# Fitting a minibinder to a Microbacterium DUF1508 protein

The binder covers a surface made of one helix and its flanking loops on a DUF1508 domain-containing protein from Microbacterium. One loop offers a tyrosine, the helix mixes hydrophobic side chains with amides, and the other loop adds aliphatic and polar groups.

Target sequence: MSEALPRRTSHAGRIVFDTFRSAYDPMLNSWLVFRAQILHDVLTVPADVAAADVDERERARTGRFGVWRILATNNRELGRGSGLFPTPAEAVATVEVLQREALSLTASVVRGATPMTHGWVLRRDGEAVMTSSRWYESASEAAAAARAARTVLATATIATGVNIGTQSGRRLRRAIAPVNQIV

Starting binder, 68 residues in three helices: NEEEDKEKRSFIRSVLAILKIARDRYESKKGSKDGPKAKEILLAEIEKFVKALKKDKRLAELFIEIVQ

Computed backbone of the complex, before any changes:
Amino acid sequence: MSEALPRRTSHAGRIVFDTFRSAYDPMLNSWLVFRAQILHDVLTVPADVAAADVDERERARTGRFGVWRILATNNRELGRGSGLFPTPAEAVATVEVLQREALSLTASVVRGATPMTHGWVLRRDGEAVMTSSRWYESASEAAAAARAARTVLATATIATGVNIGTQSGRRLRRAIAPVNQIV
Amino acid sequence: NEEEDKEKRSFIRSVLAILKIARDRYESKKGSKDGPKAKEILLAEIEKFVKALKKDKRLAELFIEIVQ
Repeated sequence: MSEALPRRTSHAGRIVFDTFRSAYDPMLNSWLVFRAQILHDVLTVPADVAAADVDERERARTGRFGVWRILATNNRELGRGSGLFPTPAEAVATVEVLQREALSLTASVVRGATPMTHGWVLRRDGEAVMTSSRWYESASEAAAAARAARTVLATATIATGVNIGTQSGRRLRRAIAPVNQIV
Repeated sequence: NEEEDKEKRSFIRSVLAILKIARDRYESKKGSKDGPKAKEILLAEIEKFVKALKKDKRLAELFIEIVQ
């Protein structure tokens, strides 16, 4: 009754874009560590960002980096993009490609540091494009979550605006208007 | 200031965690065809961190505190 239409039209997830204030941003650092743990691979952040001496005007002018995340309708994070993007526009462009190819992405389960820690990765042509946002107690659980995330990716709505820094709410999402052409 | 120090400490701890992962990957891959690449990545992360420490005296002071 609550969804008079086909189920999929009523329960689309959301894709949100976050940017970081500096190389010292705790959210960036947390993302880098978790990504390295999941992928067993290290993403090199550009040296000027790592030095964290770039002021806010230069950051805005150079198209500072960001990531995307996929959220359920209750705002639970289902997964996250595995790349850093110089601008929200590049992130959106990548996400749109991934949405069109979502059901053909290859899913795999990865092991964490202990026996009860499993994550998942979605790959496009061998390249990691999306990972889980948490660890699961079993490989079976992680595999099911990967399939669910892939399905949600296909239909998720790309949110307008950009979240900035450690303020992961949406109160700063319009601070960079020229770069917030995220459909 | 205190907020900047907190962020720098977090950065240092994250870099150390990343370096451990890069080292573990190199140890896993040395002796294979992927060994040279894994070593290159580890050395690149070390060099990047050293450059950051040379450029930011406060970061270097905080690093010394953390590794003691």

All structures and binding effects here are computed, and only experiments could confirm them. Each candidate is built on and compared with the incumbent, the best design so far.

## 1. F11L

F11L probably lowers predicted affinity. In the binder's first helix, F11 lies against target Y24 and N29. Leucine keeps only Y24, and the binder shifts, its R25 forming a salt bridge with target D41. The broader ring may bridge the target's loop and helix better.

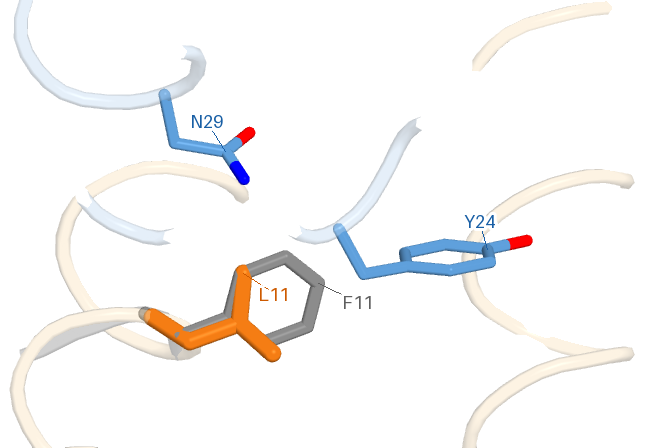
F11L beside target Y24 and N29, with the old binder overlaid on the new pose, the old side chain gray, the new orange and target residues blue. Dashes in these pictures mark polar contacts in a single prediction; a bond that most other predictions lack is treated as absent in the text.

## 2. A22M+D56V

A22M+D56V is predicted to bind far worse, with no reliable placement on the target. Binder A22 only grazes target V42, while D56, in a binder loop, hydrogen-bonds to target Y24. Valine's side chain cannot make that bond, though methionine's bulk could also matter.

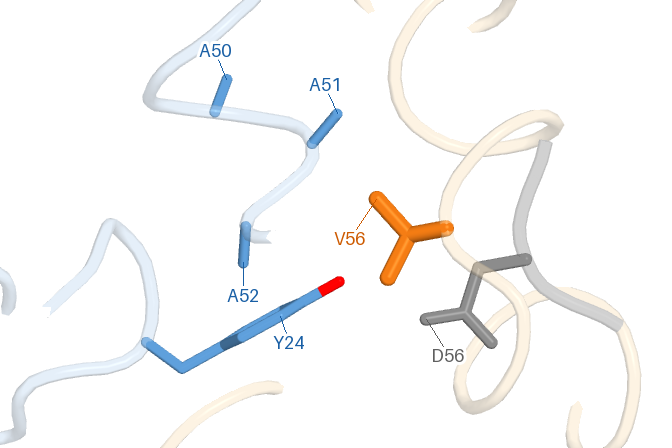
D56V overlaid on the earlier pose, near target Y24 and A50 to A52.

## 3. I21Q+K48W

With I21Q+K48W, predicted affinity falls sharply, and the docking becomes uncertain. In the incumbent, I21 rests on target A36 and Q37, while K48, in the second helix, hydrogen-bonds to the backbone of target V45 and touches A47. Either a polar amide at the packing site or a bulky indole against the loop could be responsible.

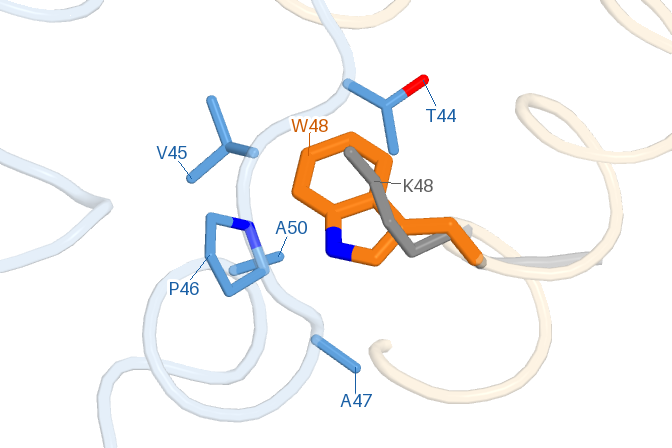
K48W overlaid on the earlier pose, along target T44 to A47.

## 4. E7Y+I18F

E7Y+I18F greatly reduces predicted binding, leaving no convincing complex. Binder E7 ordinarily meets target Y24 and P26, and binder I18 nestles among target L32, V33 and V42. Phenylalanine may be too large for that hydrophobic patch, but its effect cannot be separated from tyrosine's.

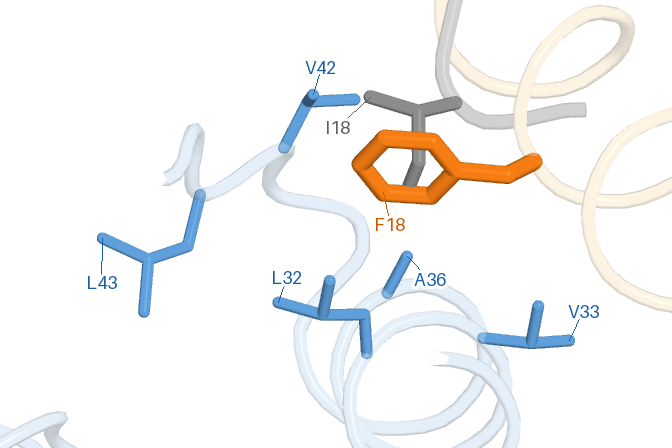
I18F among target L32, V33, A36, V42 and L43.

## 5. F11W+S14H

Predicted affinity is lower for F11W+S14H. Tryptophan keeps phenylalanine's contacts with target Y24 and N29, and histidine adds target V33 to serine's contact with N29. The contacts don't explain the loss, although two enlarged side chains a turn apart might crowd each other.

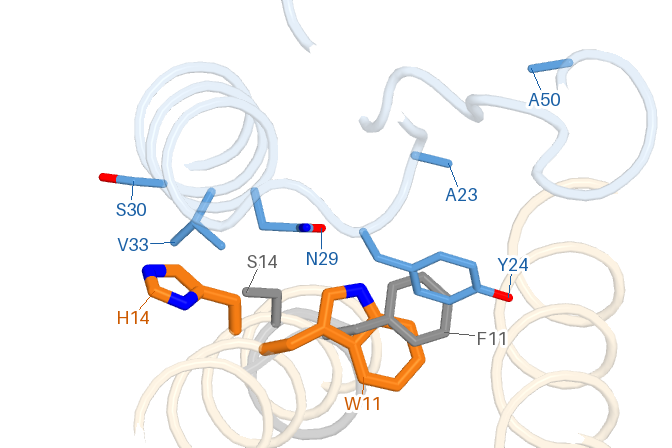
F11W+S14H facing target Y24, N29 and V33.

## 6. A22L

A22L is predicted to bind better and becomes the incumbent. Alanine grazes target V42 and leucine merely brushes target T44, so direct contact explains little. Binder I41, however, gains packing against target L43. Leucine may act indirectly, adjusting how the first two helices sit against this loop.

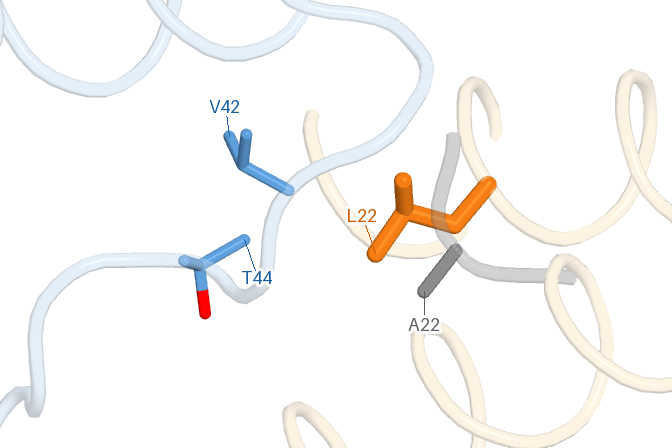
A22L near target V42 and T44.

## 7. E7D+K48N

With E7D+K48N, predicted affinity rises, and both changes join A22L in the incumbent. Before the change, binder E7 forms a salt bridge with target R21 and touches P26. The shorter aspartate keeps both and adds target Y24.

Binder K48, by now hydrogen-bonded to the backbone of target T44 and lying against P46, gives way to an asparagine resting on target A47. Binder S10 also gains a hydrogen bond to target N29. Shorter side chains may seat the binder more snugly, but neither change can be credited alone.

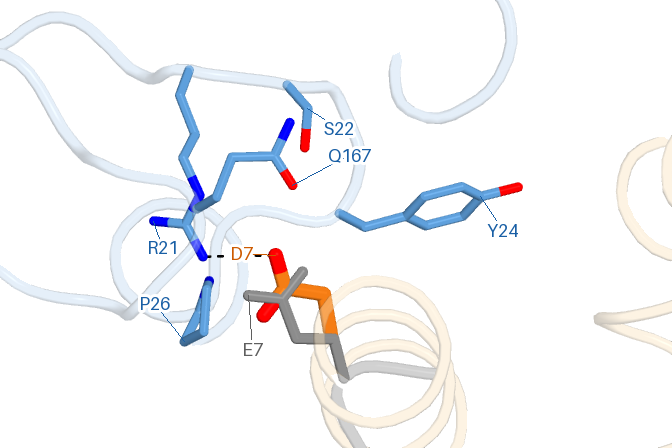
E7D beside target R21, Y24 and P26.

## 8. E4D+R25Q

E4D+R25Q leaves predicted binding about the same, so the incumbent stays. Binder position 4 makes no lasting contact either way. Binder R25 hydrogen-bonds to the backbone of target A36 and Q37 and leans on H40, whereas glutamine both touches and hydrogen-bonds to H40. The binder shifts, bringing its I21 onto target A36 and its E45 onto target V42, which may offset the lost backbone bonds.

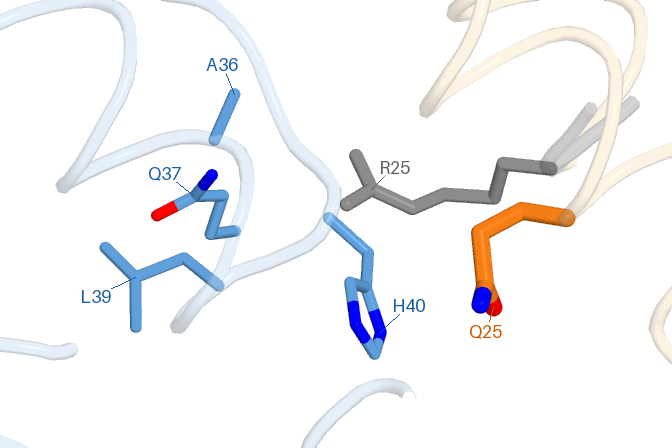
R25Q near target A36, Q37, L39 and H40.

## 9. K33E+I41Q

K33E+I41Q is predicted to bind worse. Binder I41, in the second helix, sits against target D41, V42 and L43. Glutamine loses D41, although binder I21 picks up target A36. Binder position 33 lies in a loop without sustained target contact, but reversing its charge could act at a distance. This pair alone cannot assign the loss.

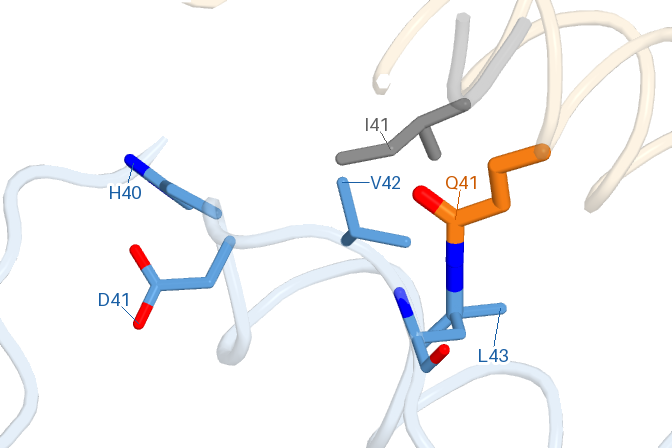
I41Q, from the double change, against target H40 to L43.

## 10. I41Q

For I41Q alone, predicted binding is essentially unchanged, and the change is not kept. Glutamine only skims target H40, D41 and V42, and binder F11 loses target N29. Perhaps in compensation, binder A17, I21 and L22 settle onto target V33, A36 and V42, respectively. The previous loss therefore seems to come from K33E or from the combination.

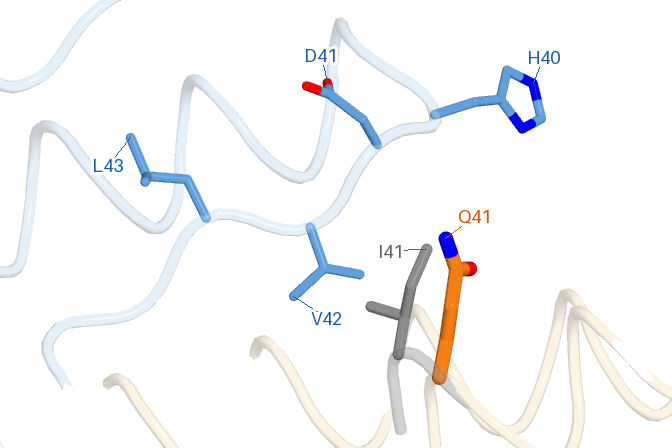
I41Q alone, against target H40 to L43.

## 11. E3S+R25V

Predicted affinity is far lower with E3S+R25V. Serine gives up only a glancing contact with target Q167. Valine still touches target H40 but cannot replace arginine's hydrogen bonds to the target backbone. The binder shifts, its I41 losing target V42 as its I21 gains target A36. Since glutamine is tolerated at binder position 25, lost hydrogen bonding is a plausible cause, though R25V is not tested alone.

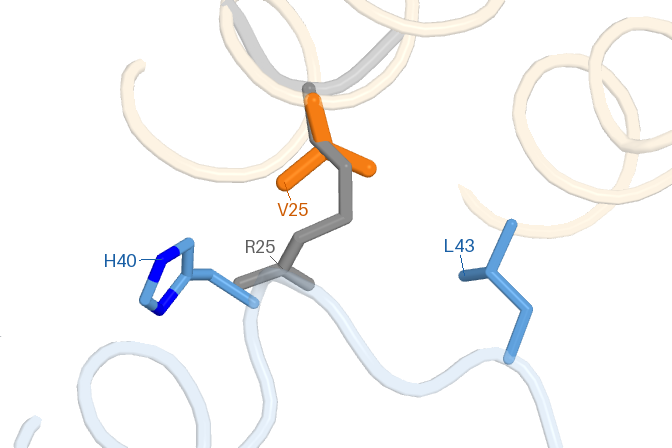
R25V near target H40 and L43, with the old binder overlaid on the new pose.

## 12. K37H

K37H makes little difference to predicted affinity and is set aside. Lysine, in the binder's second helix, just reaches target D41, while histidine holds no steady contact. In a shifted pose, binder I21, L22 and E45 gain packing on target A36, H40 and V42, respectively, but binder R25 loses its bond to the backbone of target A36. These effects may cancel.

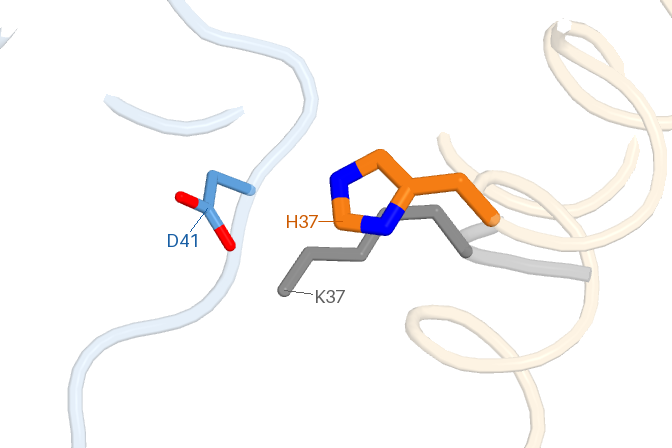
K37H near target D41.

## 13. E3Q

E3Q is predicted to bind about as well as the incumbent, which remains. A faint contact with target Q167 disappears, suggesting that neither it nor this charge matters much. That strengthens the suspicion against R25V in candidate 11.

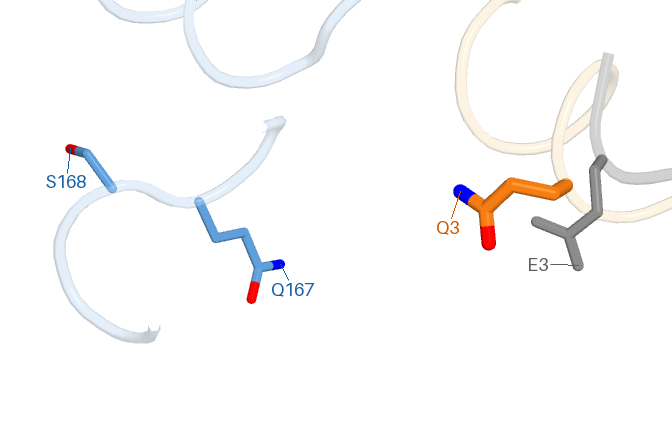
E3Q near target Q167 and S168.

## 14. P36E+I41Q

With P36E+I41Q, predicted affinity holds roughly level, and neither change is kept. Binder position 36 has no stable target contact before or after. Glutamine now hydrogen-bonds to target D41 and keeps V42 but loses L43. Binder A17 gains target V33, and binder I18 and L22 gain target V42, while binder F11 and I18 lose target N29 and A36, respectively. The packing seems redistributed without net benefit.

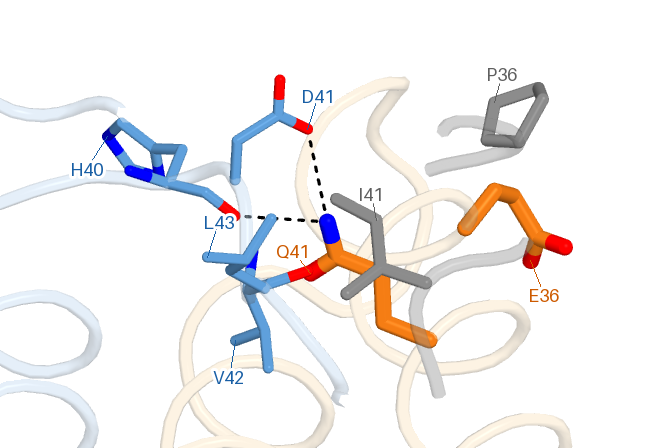
P36E+I41Q with target H40 to L43.

## 15. L59I

L59I sharply reduces predicted binding, and no dependable bound arrangement emerges. Binder L59 reaches from the third helix to target Y24. Isoleucine has the same size but branches nearer the backbone, so shape probably matters, either against the tyrosine ring or within the binder's own fold.

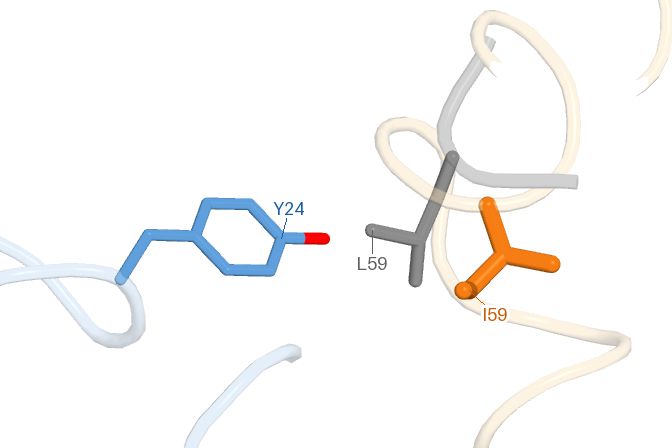
L59I overlaid on the earlier pose, beside target Y24.

## 16. N48L

After N48L, predicted binding is about unchanged, and asparagine stays. Leucine trades contact with target A47 for contact with V45. An amide and a similarly sized hydrocarbon fare alike, suggesting that polarity is not essential here.

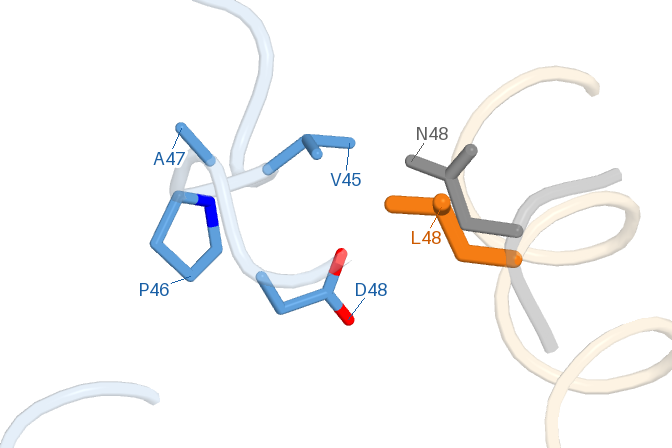
N48L along target V45 to D48.

## The final design

The best design is candidate 7, carrying E7D+A22L+K48N, and it is predicted to bind far better than the start.

Final sequence: NEEEDKDKRSFIRSVLAILKILRDRYESKKGSKDGPKAKEILLAEIENFVKALKKDKRLAELFIEIVQ

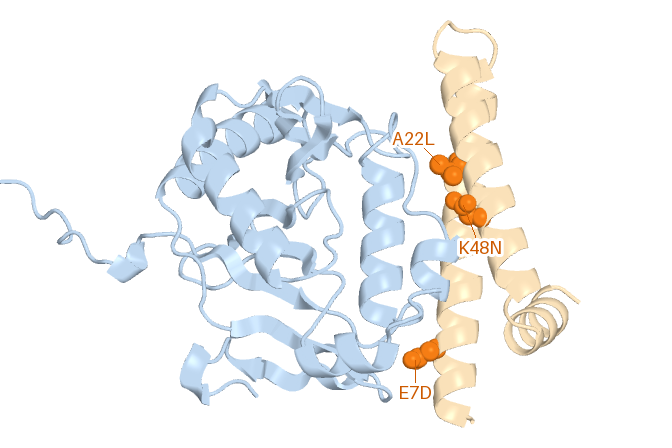
The final complex, with the target pale blue, the binder pale orange and side chains that differ from the start as orange spheres.

## What this target wants

The predictions favor surrounding target Y24 with binder D7, K8, F11, D56 and L59. Leucine at 59 has the clearest support, and phenylalanine at 11 is probably preferable to leucine. Nearby, the acid at binder position 7 pairs with target R21, while binder S10 and S14 meet target N29.

Along the target helix, the favored binder has isoleucines at 18 and 21 and a hydrogen-bond donor, arginine or glutamine, at 25. By the following target loop, it has leucine at 22 and medium-sized side chains at 41 and 48, where both amide and aliphatic groups are tolerated.

The predictions argue against isoleucine at binder position 59. On evidence from paired changes only, they also discourage valine at 25 or 56, glutamine at 21, methionine at 22, glutamate at 33, and new or larger rings at 7, 11, 14, 18 and 48.